Side-chain replacements in a minibinder against PhaC PHA synthase

The target is PhaC PHA synthase from an unclassified Francisella.

Target sequence: MYADDNLTPANDSVPLQLSVFKNFPRNPDVTGLRLNLFYGKSADVTGLNFSILGLSDVDNFTGLEYDMFFGANRVREQFKGVSFSILNWHQGDDVGANFGGVNIVNNIFGANFGLVNLTTDTTGLNWSAVNISTKNSSADIGLVNIAGSTTLFQFGFINVTGHIGGLQIGLLNFAKNGFLPVFPIINF

Starting binder sequence: DKLAEEFIDDLLDFADKISDYVEAEGDLEDAGGKDPDKKKKVKKRSDDVFDASDNVQKSLERLNKNN

In silico complex, binder last:
């Protein structure tokens, strides 16, 4: 009997995976190139991933994510690398950079660039029209910058934080611990 | 869904509170910047902005946790 089960081992990665609505091959891990048209779910992907019209759903990703048209990506655990997409939806820990329309990111060491950045903790840079961190951020550059707990720097028109560790520059700056709780132009 | 609607509603409320603050600050400045009643109103509106900001963050946390 040819060991057909050995041709698609559960833990071996494949160099190429394509998905329209299901993976081909069905292996959970990819080391190389992955193409996702409408939907595909994989476990560990290292290399290049492309989502073209739908959602790429991966547990752990390392490498370059480049999404086209209305393609989006979801990374449930760890993201390491660079992602370009209209929606980067990273639910765990990120190291690297996200370029998007909307970046929904949990914890990141690195940078988010886009129109809207929604994060929990950012160590590094958020640069978009709207930056909202539910806990801490480091540097927020945008029109509206909101940090729930602590930020070092906010540069924008409207800046709100629970605690400013460095500097707020903007037309309206709100910080509970600032020089004054509300102080126009600059607060520290 | 309902969580996304809640987050959007909280963002709109935040925008309203910013607008209310700007109006109160303008009213104080039009009165010469020393009116104690208008100073109190500006303080109240700034507190409203902090409260609206907290609500945005809470609704975002709920949205992220449940998706």

Every structure and every effect on binding described here is computed, not measured.

1. The starting design is our first baseline, and the opening round applies L11V+F14W to its first helix. L11 grazes the target's I132, while F14 rests on the target's I146 and V160. The variant is predicted to bind less strongly than the baseline, so it is dropped. It has no reliable modelled placement, leaving no new contacts to inspect. Tryptophan may be too bulky here, or valine may weaken the helix.

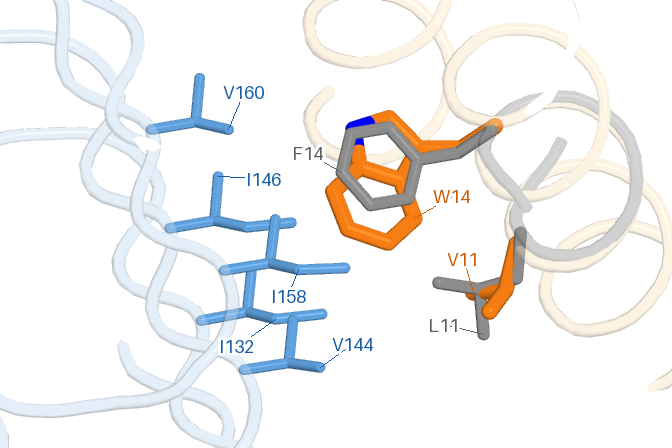
L11V+F14W, with old side chains in gray, new ones in orange, and target residues including I132, I146 and V160 in blue. These views use one predicted model apiece and draw its polar contacts as dashes; only those that persist from model to model count as bonds in the text.

2. Q57K changes a second-helix glutamine that lies against the target's I146 and G148 and hydrogen-bonds to the G148 backbone. The predicted interaction is essentially unaffected, and the baseline stays. K57 meets the target's T134 instead, while the binder's N67 leaves the target's W89. The gains and losses may roughly cancel.

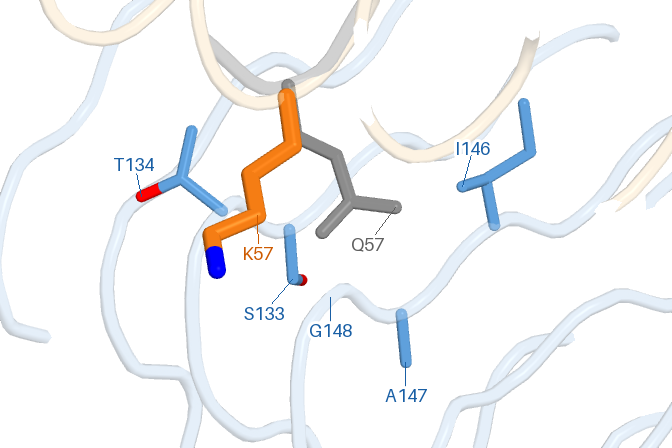
Q57K beside target residues T134, I146 and G148.

3. F7M+F14W+E61V alters both helices. On the target, F7 touches L118, F14 touches I146 and V160, and E61 touches T134. With these replacements, the binder is expected to bind less avidly, and none is kept. No dependable complex emerges, so the loss cannot be traced to a particular side chain.

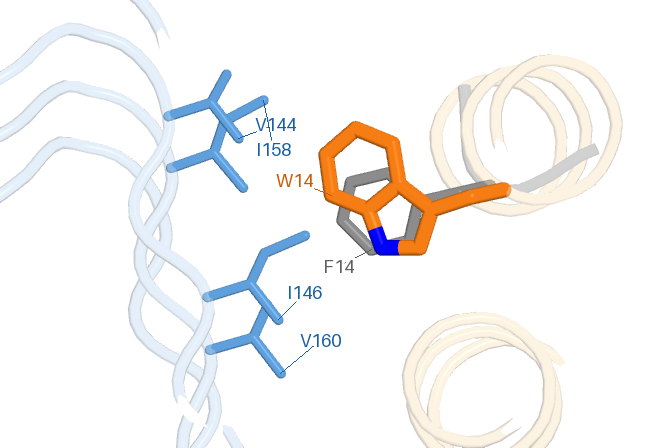
F14W among target residues V144, I146, I158 and V160.

4. F7M now comes alone, replacing the ring that sits on the target's L118. Predicted binding is weaker than the baseline's, so F7 stays. The variant's placement is uncertain, but flexible methionine plausibly covers this nonpolar spot less well than a broad, rigid ring.

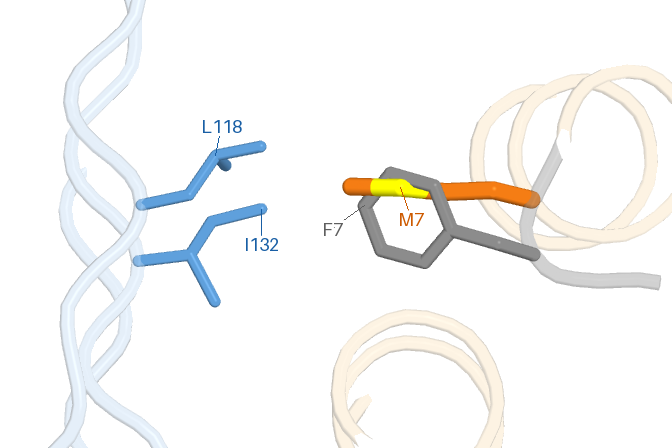
F7M next to target residues L118 and I132.

5. N64M replaces an asparagine near the end of the second helix that only brushes the target's I104. The predicted interaction benefits greatly, and the variant becomes the baseline. M64 settles against the target's I104 and T119, although the binder's N67 loses its contact with the target's W89. The likely reason is that a longer, nonpolar side chain buries surface that the short amide could hardly reach, without the cost of stripping water from a polar group.

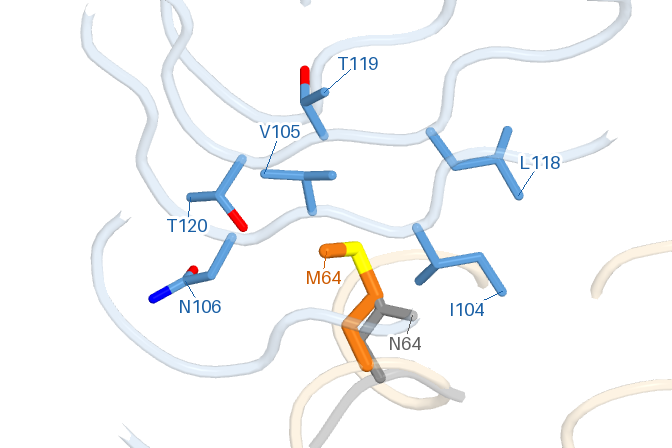
N64M with target residues I104, L118, T119 and T120.

6. K2P+L63F changes one residue in each helix, neither in sustained contact with the target. The binder is now expected to bind more avidly, and both replacements join the baseline. P2 still makes no lasting contact, and F63 only skims the target's I104, so the contacts explain little. Proline is often comfortable at the start of a helix, and F63 might extend the nonpolar surface beside M64, but neither is tested alone.

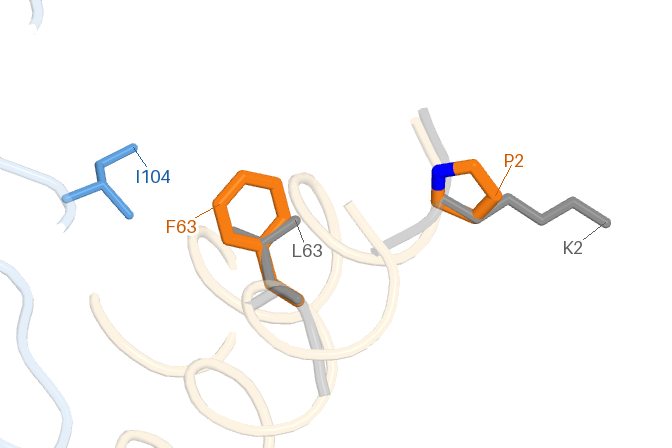
K2P+L63F, shown with target residue I104.

7. This round combines E29K+S46A+Q57K. E29 has no regular partner on the target, S46 lightly touches the target's F174 and V182, and Q57 lies on the target's I146 and G148, hydrogen-bonding to the latter's backbone. The variant is predicted to bind more strongly and becomes the baseline. K29 remains unengaged, A46 keeps the same light touch, and K57 rests on the target's T134 and G148 without the hydrogen bond. Since Q57K made little difference in round 2, alanine's preference for helices or the shift in charge may contribute, but the credit cannot be assigned.

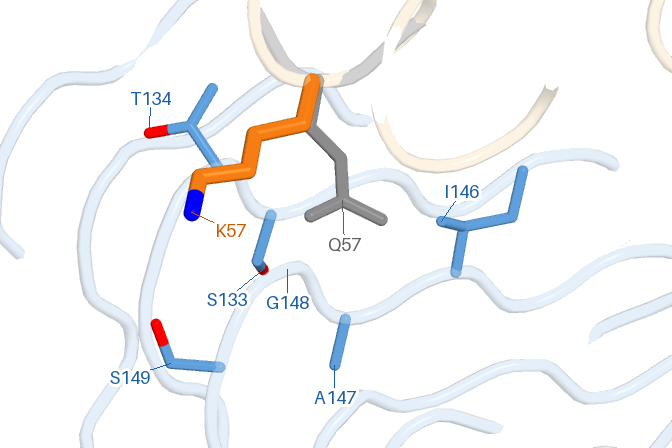
Q57K near target residues T134, I146, G148 and S149.

8. Y21R+F50Y changes two aromatic residues. Y21 covers the target's L172, F174 and V182, and F50 nestles against the target's F174, A175, K176 and P181. The predicted interaction suffers badly, and the baseline stands. With no trustworthy arrangement to examine, we can only infer a cause: arginine brings charge to a nonpolar patch, and tyrosine adds a hydroxyl that may be awkward to bury.

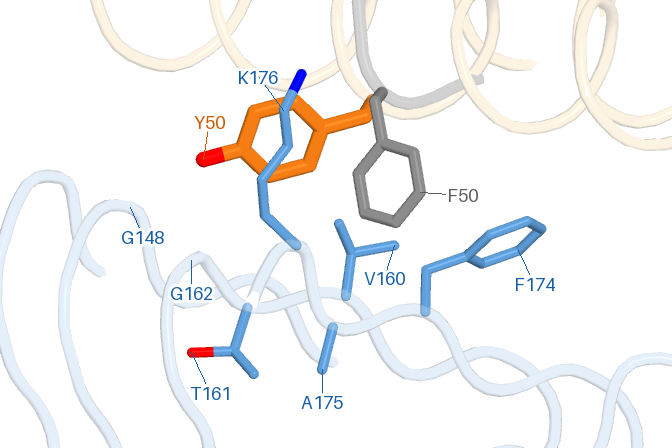
F50Y beside target residues V160, F174, A175 and K176.

9. F50I+K57F+M64L runs along the second helix. On the target, F50 contacts F174, A175, K176 and P181, K57 contacts T134 and G148, and M64 contacts I104 and T119. This binder is expected to bind far less avidly and is set aside. I50 retains only the target's K176, F57 lies along the target's I146, A147 and G148, and L64 makes just glancing contacts. The binder's A46 closes onto the target's F174, but its V56 loses the target's I132. Looser packing at 50 and 64, or a shift imposed by the new ring at 57, could be responsible.

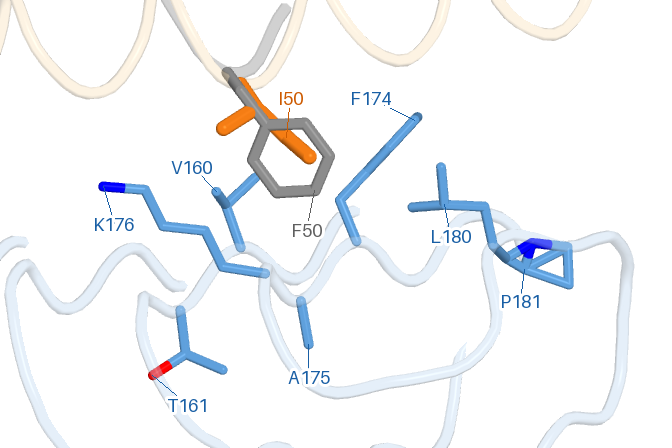
F50I with target residues F174, A175, K176 and P181.

10. F50I+N55D+M64L again replaces the ring by the target's F174 and the methionine on its I104 and T119, this time along with N55, which has no stable target contact. The variant is predicted to bind about as strongly as the baseline, which is retained. L64 still touches only lightly, but I50 now reaches both F174 and K176 of the target. The binder's A46, S53 and K57 also gain packing against the target's F174, V160 and I146, respectively, perhaps compensating. Isoleucine and leucine can therefore be tolerated here. That casts suspicion on K57F in round 9, although N55D also differs between the variants.

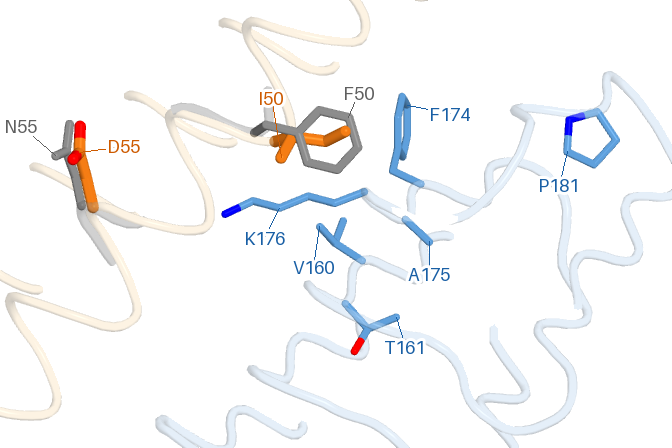
F50I+N55D, shown with target residues V160, F174 and K176.

11. F50E+D54F replaces the ring lying on the target's F174, A175, K176 and P181, together with the aspartate that forms a salt bridge to that same K176. The modelled interaction suffers severely, and both replacements are discarded. The binder cannot be placed with any certainty. Burying a carboxylate is probably costly, and phenylalanine cannot make the salt bridge, so either change could do harm.

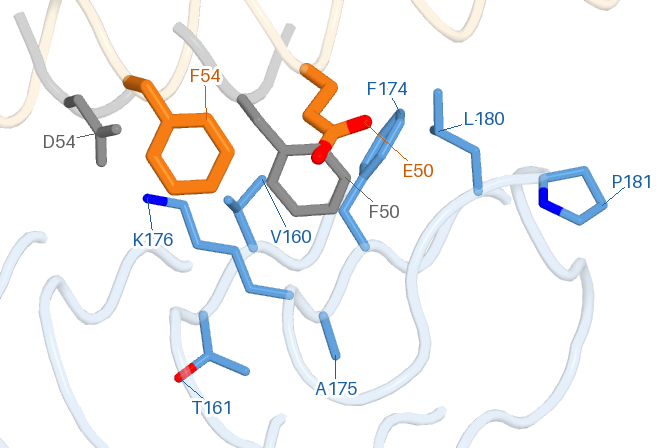
F50E+D54F near target residues F174, K176 and P181.

12. F50K changes only the ring that contacts the target's F174, A175, K176 and P181. With lysine there, the binder is expected to bind much less avidly, so F50 stays. No convincing complex is found, but this time the loss belongs to a single position. The site probably needs nonpolar bulk, and a positive charge beside the target's K176 may add repulsion.

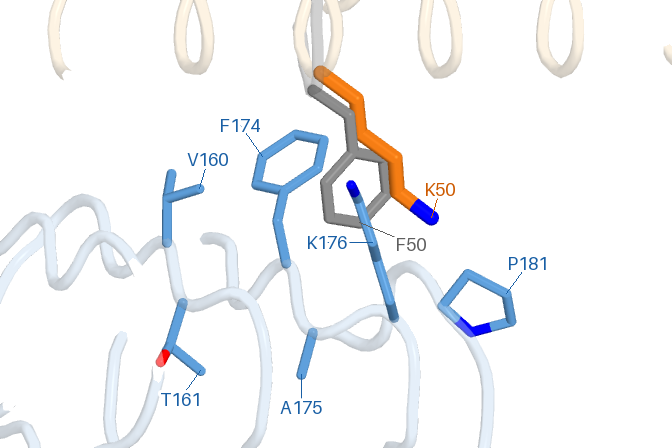
F50K, laid onto the baseline's pose, with target residues F174, K176 and P181.

13. Next comes L11F+F14L+F50Y. On the target, L11 grazes I132, F14 covers I146 and V160, and F50 meets F174, A175, K176 and P181. The variant is predicted to bind less strongly than the baseline and is not kept. F11 spreads over the target's V130, I132 and I146, while L14 holds only I146. Y50 hydrogen-bonds to the backbone of the target's A175 but loses P181, and the binder's D54 no longer pairs with the target's K176. The new contacts apparently fail to repay the lost ones.

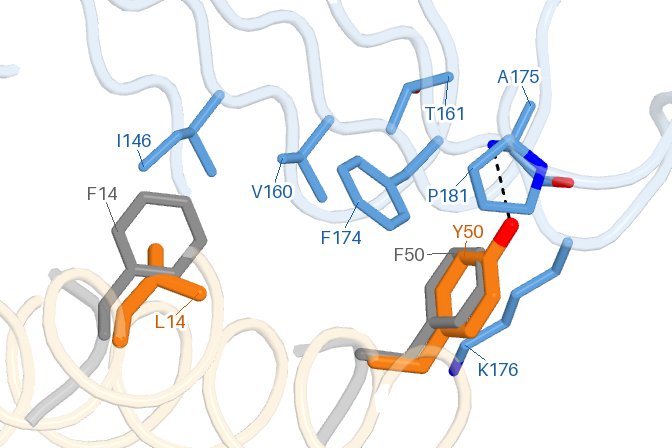
F14L+F50Y among target residues I146, V160, F174, A175 and K176.

14. V49A shortens a second-helix side chain that leans on the target's F174. The predicted interaction suffers greatly, and V49 is retained. A49 still contacts F174, so the contacts alone do not explain the loss. Valine's extra methyl groups may fill space against that ring or brace the binder's own helices.

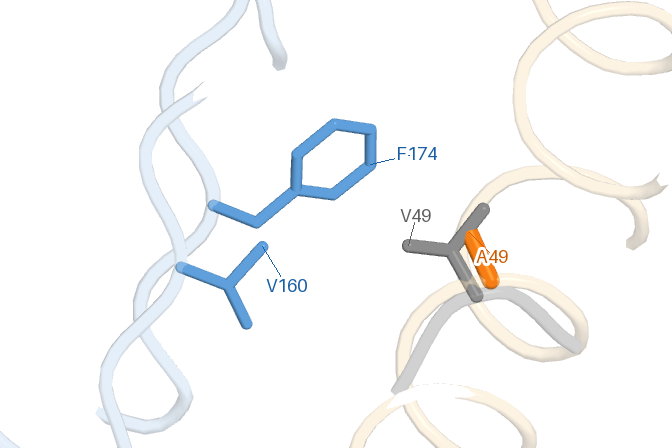
V49A next to target residues V160 and F174.

15. A46Q+F50H changes positions one helical turn apart. A46 brushes the target's F174 and V182, and F50 sits against the target's F174, A175, K176 and P181. The binder is expected to bind far less avidly, leaving the baseline unchanged. Its placement is too uncertain to reveal contacts. Glutamine may crowd the interface, and histidine, though aromatic, may be too polar for this site.

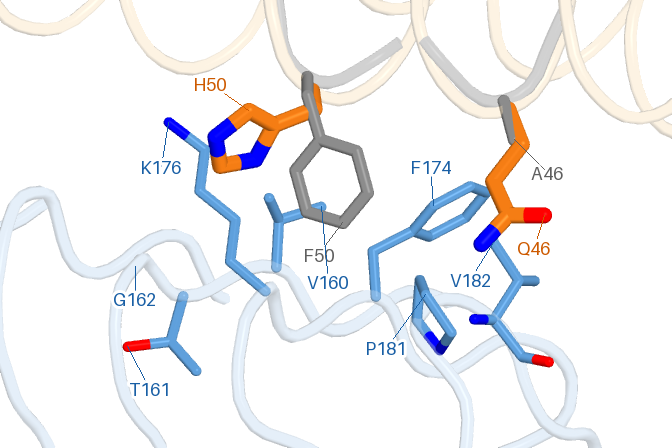
A46Q+F50H, laid onto the baseline's pose, with target residues F174, K176, P181 and V182.

The best design is the baseline from round 7, carrying K2P+E29K+S46A+Q57K+L63F+N64M. It is predicted to bind far more strongly than the starting design, with a confidently modelled interface.

Final binder sequence: DPLAEEFIDDLLDFADKISDYVEAEGDLKDAGGKDPDKKKKVKKRADDVFDASDNVKKSLERFMKNN

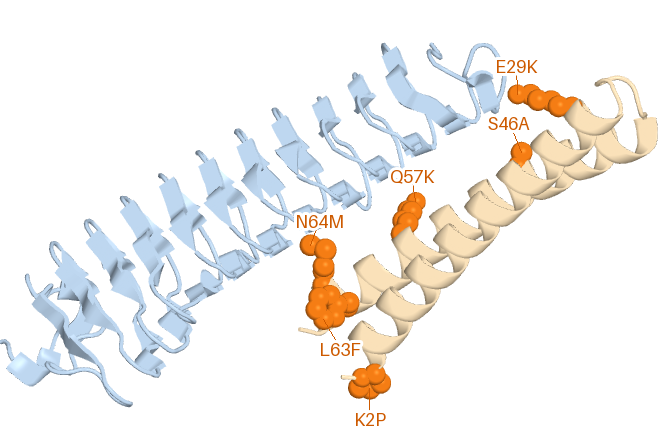
The final complex, with the target in pale blue, the binder in pale orange, and side chains that differ from the start as orange spheres.

The predictions favor a binder whose helices lay nonpolar side chains across the target's hydrophobic strands. The binder's I18, Y21, V49 and F50 gather around the target's F174, with D54 pairing with the target's K176 alongside. F14 covers the target's I146 and V160, while F7, V56 and L60 cover the patch formed by its L118 and I132. Several of these roles rest on modelled contacts alone. The clearest preferences come from single replacements: methionine over asparagine at binder position 64, phenylalanine over methionine at 7, valine over alanine at 49, and phenylalanine over lysine at 50. Isoleucine can serve at 50 in at least one combination, and position 57 accepts glutamine or lysine.

The predictions argue against shrinking V49 or putting charge at position 50. Tyrosine or histidine at 50, tryptophan or leucine at 14, arginine at 21, and phenylalanine at 54 or 57 also deserve caution, although each appears only alongside other replacements.